User: The target is bacterial shikimate kinase: MDRKRIAGARLSQTDRNLVLIGMPGVGKSTLGVLVAKALSTPFLDTDLQIQAEHGKRLHEIIARVGLARFKQVEEEAVCSLAVTGTVIATGGSVIYSDRAMAHLKAHGGVLWLDLSCPLLEKRLGDLDERGVVRAPGQTLQDLYDERRPLYERHADVRVLLDGLDHKAGAAAIVRAWQAWKDERGRD

The starting minibinder is: MNKYNQAYLDLIKLYDENGLEELEMEFAEAFEKVMDDGETSEMDKWFKQLKKAVKNLSPEAQKAFKEAADIMEEYVEKIRKSDDDDDQ

The predicted pose of the binder on its target:
């Protein structure tokens, strides 16, 4: 494909991925698929991909290989991504890998979906059954406090979801994405 | 791109295209529970409700829903079988 056939795509920045990070329970997959529909882009959930490839739930993989090795599995899955113009929903622990985050940021914008812990707790059941990557005995609040600085460090944009239903949340994500792309285009 | 990510997006689009957008969220939330929790009961309920919801749509729409739903059901079964294998 030469430049003449895709010249418009270079100017529109349509090749960049929209990457969603955030705590388990924030709705990255649900919001991500709605955003992908709204933007007419492909959609990729890395947890869905990892589970389909291994034929196992995340918590089962962690039980077999351990937490440290699972983080490496997740890093490898992310670093192998070559997709463009795609909405990517990531696992909650991806922010522990500087290499994975560098890869995602090199190919897109990273949006942190933030929801307060009380609202996350309403959505979450047993954290071990969900495959939440955490230290034994760590509460959801402990995990949030640990991860928040990492989300802040890696994110290009923070999207506050408190008080928003999923349609409003998806719309907020689309607006934040468009604003981020517009700001970059001015530079 | 694996077929499950594509089928997920396809179903969301099909709901919108056929005036059934109010069902998108029930589906997305049910599927998120499979992905996050391995909890399949809401998806089983969704599969039953889908048949009723699409009954009066065109044959082409019903076929499109069935094709994407069959792929989603395949994923749900992989997750359900995973639980059985690990209990051994």
């Amino acid at each position: 494909m030469d430049r003449k056939r895709i010249a418009g795509a270079r100017l529109s920045q349509t090749d960049r991925n929209l990457v969603l990070i955030g705590m388990p329970g924030v709705g990255k997959s649900t919001l991500g698929v709605l955003v992908a529909k709204a933007l007419s882009t492909p959609f990729l959930d890395t947890d869905l991909q990892i589970q389909a490839e291994h034929g196992k739930r995340l918590h089962e993989i962690i039980a077999r290989v351990g937490l440290a090795r699972f983080k490496q599995v997740e890093e490898e899955a992310v670093c192998s991504l070559a997709v463009t113009g795609t909405v990517i929903a990531t696992g909650g622990s991806v922010i522990y890998s500087d290499r994975a985050m560098a890869h995602l940021k090199a190919h897109g914008g990273v949006l942190w979906l933030d929801l307060s812990c009380p609202l996350l707790e309403k959505r979450l059941g047993d954290l071990d059954e969900r495959g939440v990557v955490r230290a034994p005995g760590q509460t959801l609040q402990d995990l949030y406090d640990e991860r928040r600085p990492l989300y802040e460090r890696h994110a290009d944009v923070r999207v506050l979801l408190d008080g928003l239903d999923h349609k409003a949340g998806a719309a907020a994500i689309v607006r934040a994405w468009q604003a981020w792309k517009d700001e970059r285009g001015r530079d | 791109m694996n077929k499950y990510n594509q089928a997920y997006l396809d179903l969301i689009k099909l709901y919108d295209e056929n005036g059934l957008e109010e069902l998108e969220m029930e589906f997305a939330e049910a599927f998120e529970k499979v992905m996050d929790d391995g909890e399949t009961s809401e998806m089983d309920k969704w599969f039953k409700q889908l048949k009723k919801a699409v009954k009066n749509l065109s044959p082409e729409a019903q076929k499109a829903f069935k094709e994407a739903a069959d792929i989603m059901e395949e994923y749900v079964e992989k997750i359900r079988k995973s639980d059985d294998d690990d209990d051994q």

Model: Every structure and every effect on binding described here comes from computation, not from experiment.

User: What happens when the binder changes from E to K at position 24 and M to K at position 35?

Model: The pair is predicted to be severely damaging. In the binder's second helix, E24 forms a salt bridge with target K37, whereas K24 only grazes target L34. K35 pairs with target D45 but gives up methionine's packing against L48 and backbone hydrogen bond to Q51. The new salt bridge apparently cannot repay these losses. The starting design remains the reference.

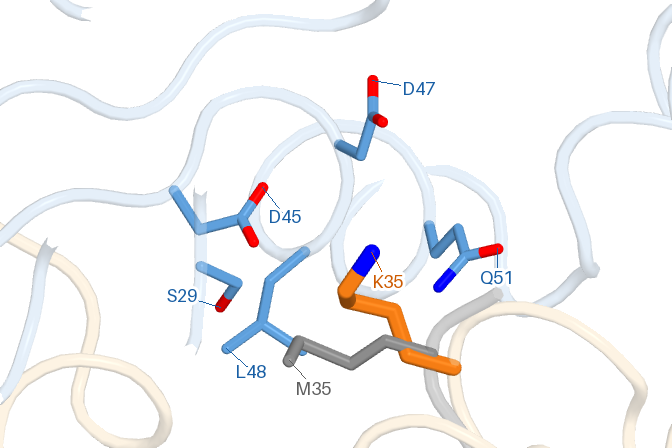
M to K at position 35 near target D45, L48 and Q51, with the old side chain gray, the new one orange and target residues blue. Dashes in these pictures mark polar contacts in a single prediction; the text counts only contacts that most of the models share.

User: What about E to D at position 42 and K to M at position 78?

Model: This step is predicted to be advantageous and becomes the reference. Position 42 has no lasting target contact either way. In the fourth helix, K78 hardly reaches target A52, while M78 rests against A52 and G55. An uncharged, flexible chain plausibly suits these small residues, though neither mutation is tested alone.

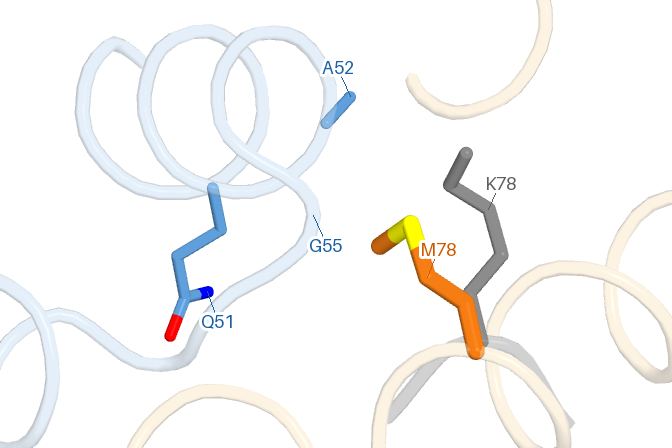
K to M at position 78, beside target Q51, A52 and G55.

User: And D to S at position 37 with Y to F at position 75?

Model: These are predicted to be tolerated, with no real change, so the reference stays. S37 still touches target R130 but loses the salt bridge to it and a backbone hydrogen bond to R57. In the fourth helix, F75 trades tyrosine's hydrogen bond to target Q51 for packing on Q51 and A52, while keeping L48.

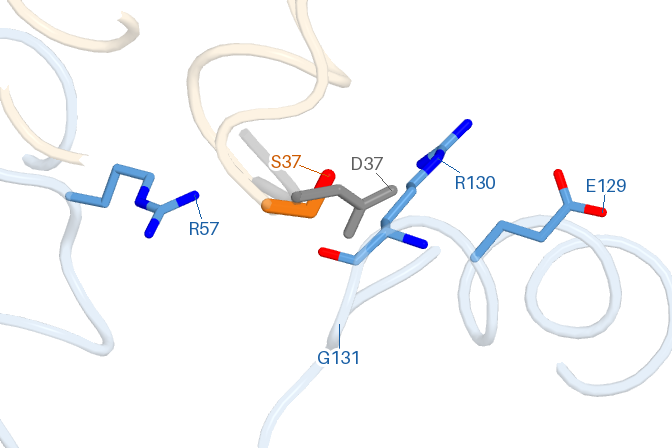
D to S at position 37, near target R57 and R130.

User: Suppose we take Y to L at position 8, K to R at position 13 and M to Q at position 78.

Model: The combination is predicted to be very damaging and is dropped. In the first helix, L8 still meets target V33 and F43, but neighboring L9 loses both, and R13 lacks lysine's faint contact with target K37. Q78 keeps target G55 but loses A52. Poorer hydrophobic packing at both sites may be responsible.

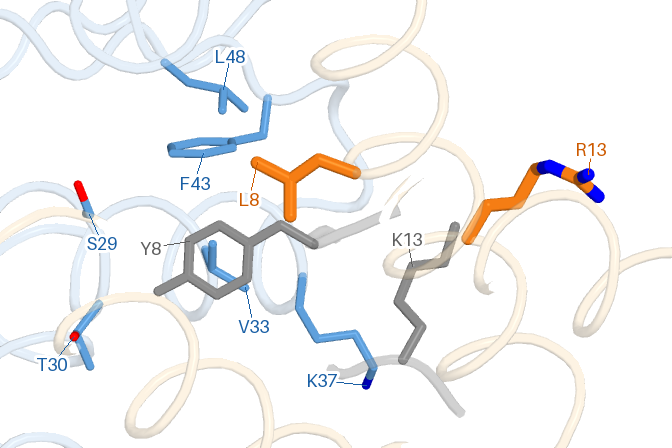
Y to L at position 8 and K to R at position 13, with target V33, K37 and F43.

User: How about W to M at position 46, Y to F at position 75 and D to E at position 84?

Model: Together they are predicted to be advantageous, giving a new reference. Positions 46 and 84 make no stable target contact before or after. F75 again exchanges the hydrogen bond to target Q51 for broader packing across L48, Q51 and A52. Since it also appears in an earlier neutral step, these contacts do not fully explain the gain.

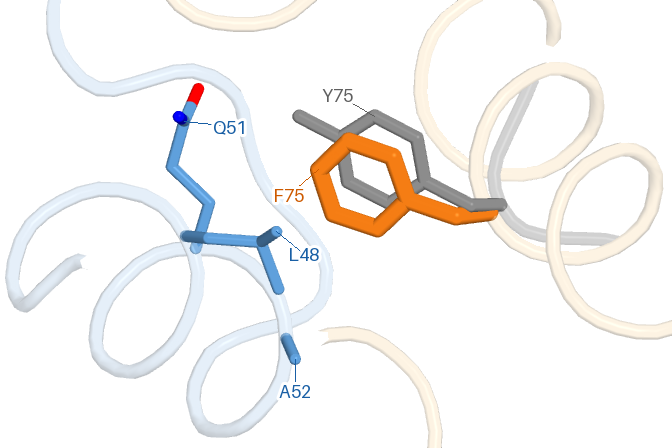
Y to F at position 75, against target L48, Q51 and A52.

User: What follows from A to G at position 28, E to L at position 32 and S to F at position 82?

Model: They are predicted to be severely damaging, and no reliable placement of the binder emerges. In the reference, which stays, binder A28 and E32 hydrogen-bond to target T30, and binder S82 to target E60. Leucine and phenylalanine cannot make side-chain hydrogen bonds, and glycine may loosen the helix.

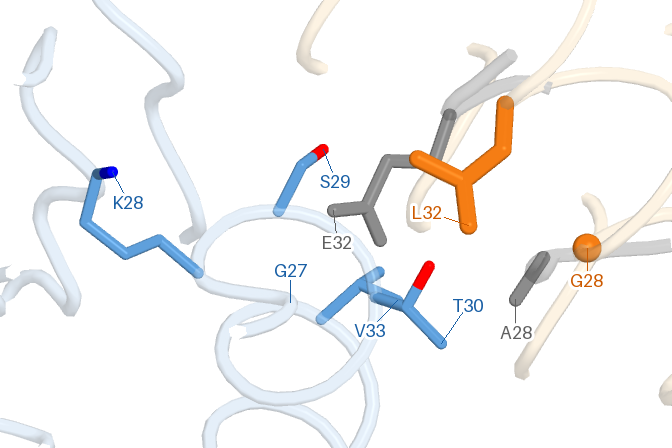
E to L at position 32 and A to G at position 28, near target G27, S29 and T30.

User: Consider M to P at position 25, D to Y at position 83 and D to R at position 86.

Model: The set is predicted to be tolerated, without displacing the reference. P25 keeps target H166 but loses L34. At the binder's far end, Y83 replaces a salt bridge to target R57 with packing, while R86 removes a like-charge pairing with target E60. Losses and gains may cancel.

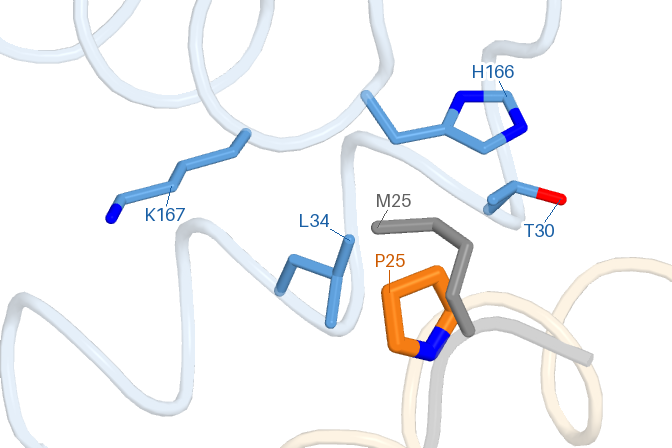
M to P at position 25, near target L34 and H166.

User: What of A to Q at position 28, D to E at position 36 and S to F at position 82?

Model: This step is predicted to be damaging and is not kept. Q28 still bonds to target T30. E36 escapes the like charge of target D47 but loses the salt bridge to R130, and F82 swaps a hydrogen bond to target E60 for packing on G55 and K56. Binder positions 24 and 25 also lose packing, so the cost may be spread out.

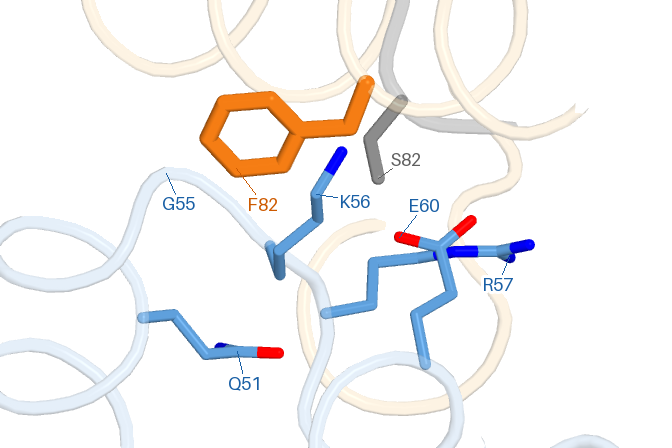
S to F at position 82, among target G55, K56 and E60.

User: And Y to F at position 4, D to E at position 16 and M to A at position 25?

Model: All three together are predicted to be tolerated, leaving the reference unchanged. In the first helix, F4 preserves packing on target L48 and A52, and E16 preserves the salt bridge to target K37. A25 merely brushes target T30, L34 and H166, suggesting that methionine's bulk matters little here.

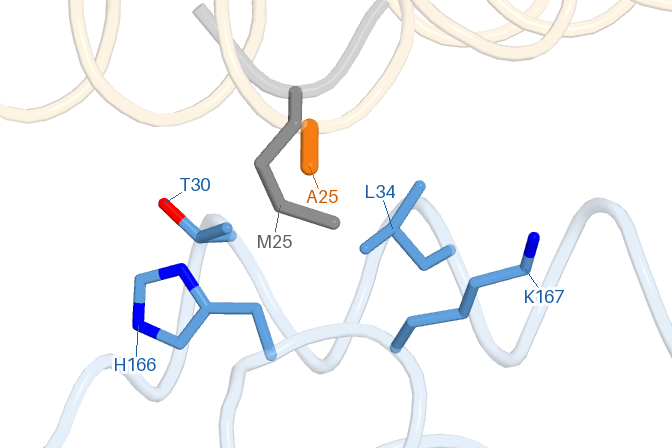
M to A at position 25, facing target T30, L34 and H166.

User: How do E to W at position 24 and D to E at position 36 fare?

Model: They are predicted to be strongly damaging and are discarded. W24 packs on target L34 but cannot form the salt bridge to K37. The longer E36 only skims target R130, losing that salt bridge too. Binder L9 also loses target V33, A36 and K37, so the disturbance seems to reach the first helix.

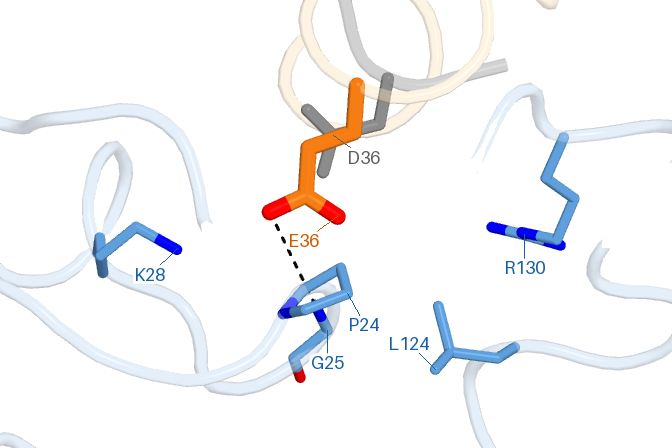
D to E at position 36, near target P24, G25 and R130.

User: What about Y to G at position 8, L to I at position 9 and A to K at position 28?

Model: This is predicted to be severely damaging, with no trustworthy bound arrangement, so the reference holds. Binder Y8 and L9 normally cover target V33 and F43. Glycine removes the ring, isoleucine branches closer to the backbone, and lysine may crowd target T30 where alanine fits. Their separate effects are unknown.

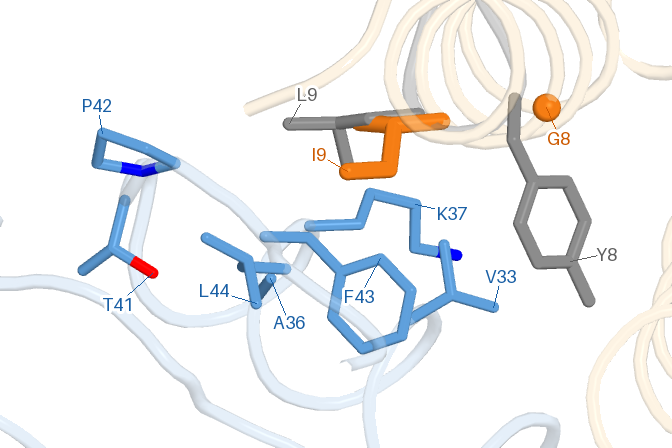
L to I at position 9 and Y to G at position 8, overlaid on the earlier design's pose near target V33, P42 and F43.

User: Then M to D at position 25 and F to Y at position 75?

Model: The pair is predicted to be tolerated, essentially a tie, and is not carried forward. D25 loses target L34 but hydrogen-bonds to H166. Y75 regains its hydrogen bond to target Q51 while giving up packing on Q51 and A52. Either ring appears workable beside target L48.

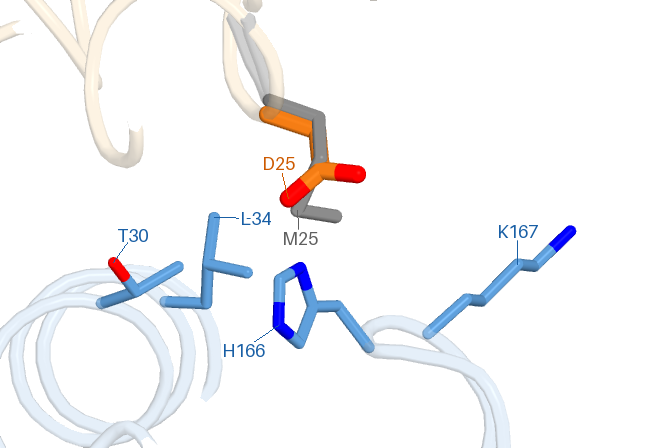
M to D at position 25, beside target L34 and H166.

User: What comes of N to D at position 5, G to V at position 38 and M to L at position 78?

Model: These mutations are predicted to be highly damaging, leaving the binder's position uncertain, and are dropped. Binder N5 hydrogen-bonds to the backbone of target D45, so aspartate would bring like charges together. Valine may strain the binder's loop near target R57, and leucine may fit target A52 and G55 differently. These explanations are tentative.

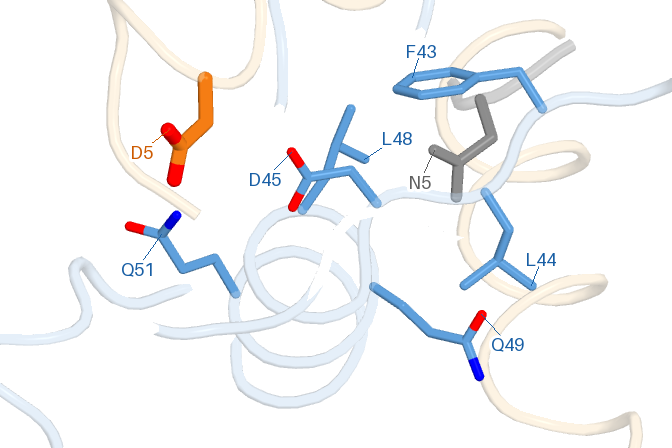
N to D at position 5, overlaid on the earlier design's pose near target L44, D45 and L48.

User: How about M to L at position 25, D to N at position 36 and M to L at position 72?

Model: This step is predicted to be advantageous and becomes the reference. Binder D36 pairs with target R130 but sits near acidic D47. Neutral N36 gives up that salt bridge and hydrogen-bonds to target S29 and D47. Relieving the repulsion plausibly helps, though it is not isolated. L25 keeps target H166 without L34, and position 72 stays off the interface.

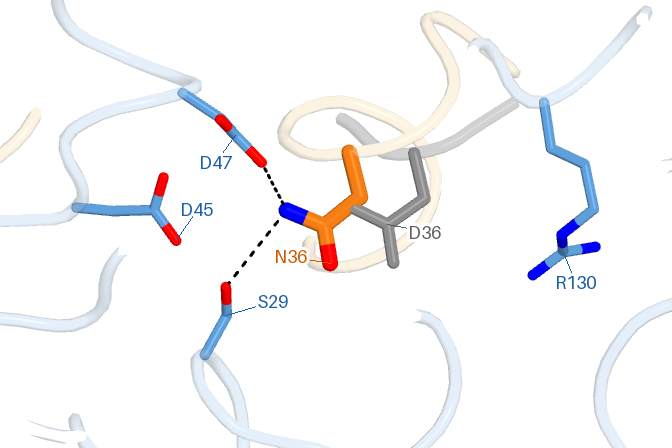
D to N at position 36, among target S29, D47 and R130.

User: And Y to F at position 8, L to M at position 25 and D to S at position 37?

Model: They are predicted to be tolerated, so the reference remains. F8 keeps target V33 and F43, and M25 reaches target L34 and K167 as well as H166. S37 loses the salt bridge to target R130. Binder N36 also loses its hydrogen bonds, which suggests its neutrality may matter more than those bonds.

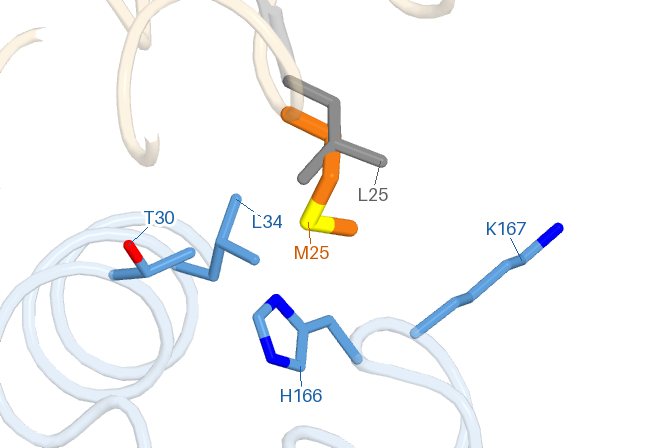
L to M at position 25, near target L34, H166 and K167.

User: What about L to Y at position 9 and N to K at position 36?

Model: The pair is predicted to be damaging and is set aside. Y9 adds target A36 and T41 to leucine's contacts with P42 and F43. K36 trades asparagine's hydrogen bonds for salt bridges to target D45 and D47 and a hydrogen bond to T90. Binder V34 loses its backbone bond to target Q51, but the contacts otherwise leave the decline unexplained.

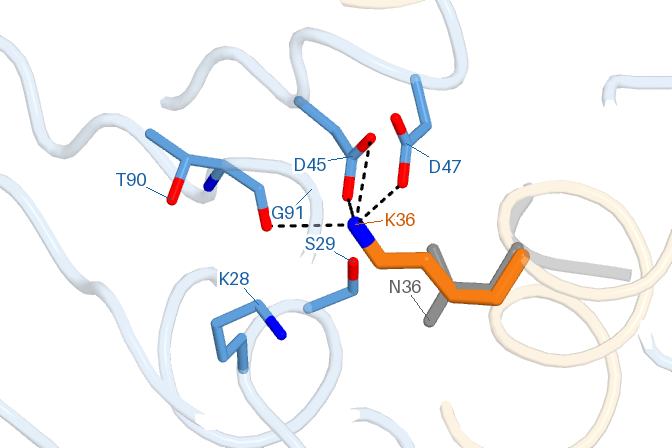
N to K at position 36, near target D45, D47 and T90.

User: Suppose we take E to L at position 24, E to S at position 32 and N to Y at position 36.

Model: That is predicted to be severely damaging, and the reference stands. L24 packs on target V33 instead of pairing with K37. S32 appears too short to retain glutamate's hydrogen bonds to target T30. Y36 bonds to target D45 but only packs on S29 and D47. Losing the glutamate anchors is a likely cause.

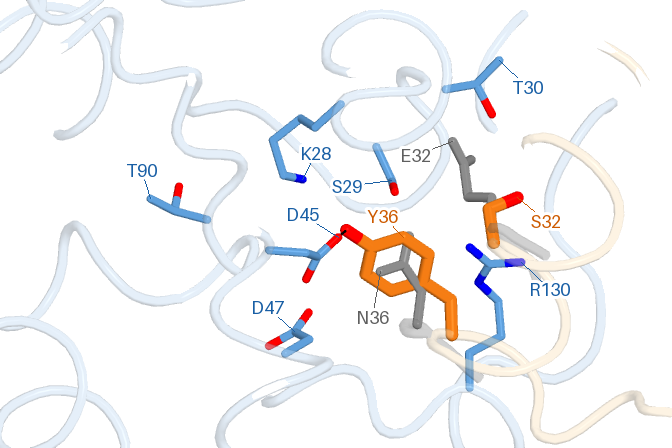
N to Y at position 36 and E to S at position 32, near target S29, T30, D45 and D47.

User: And N to I at position 5, N to D at position 36 and I to L at position 79?

Model: These are predicted to be damaging and are not kept. I5 adds packing on target F43 but loses the hydrogen bond to the D45 backbone. D36 keeps target S29 while placing negative charge near D45 and D47, probably a penalty. L79 retains target R57 and exchanges Q51 for K56.

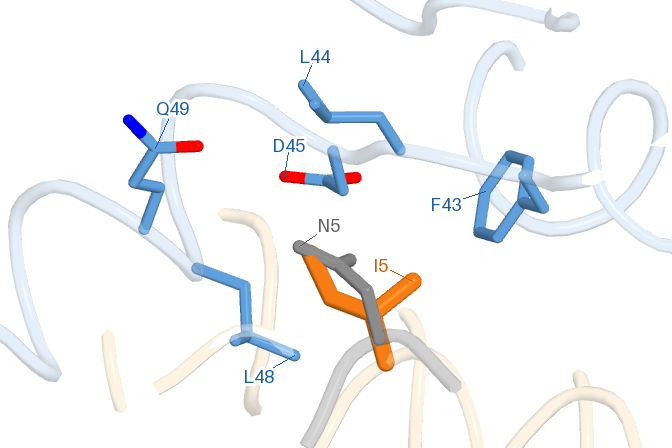
N to I at position 5, beside target F43, L44, D45 and L48.

User: Which design is best overall?

Model: It is the reference that introduces N36, L25 and L72, also carrying D42, M46, F75, M78 and E84. It is predicted to bind far better than the start, with a confidently modelled interface.

Its sequence is: MNKYNQAYLDLIKLYDENGLEELELEFAEAFEKVMNDGETSDMDKMFKQLKKAVKNLSPEAQKAFKEAADILEEFVEMIRKSDEDDDQ

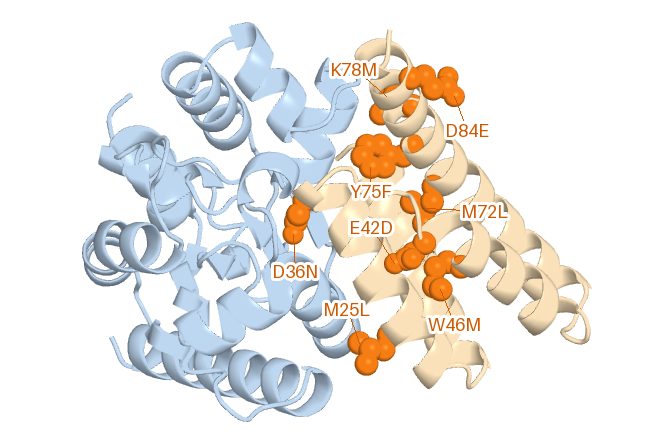
The final complex, with the target pale blue, the binder pale orange and side chains that differ from the start as orange spheres.

User: What does this target want from a binder?

Model: The predictions favor hydrophobic cover on two patches. Target V33, P42 and F43 take an aromatic ring at binder position 8 and leucine at 9. The surface around target L48, A52 and G55 takes rings at binder positions 4, 31 and 75 and methionines at 35 and 78.

Around these, they favor acids at binder positions 16 and 24 for target K37, small A28 and hydrogen-bonding E32 for target T30, N5 for the target D45 backbone, and S82 for target E60. Binder position 36 does best with neutral asparagine beside target D47, while 25 is permissive and 37 accepts serine.

They disfavor replacing binder E24 or E32, removing the ring at 8, and putting charge or bulk at 36. Because these mutations always come in groups, each preference is an inference.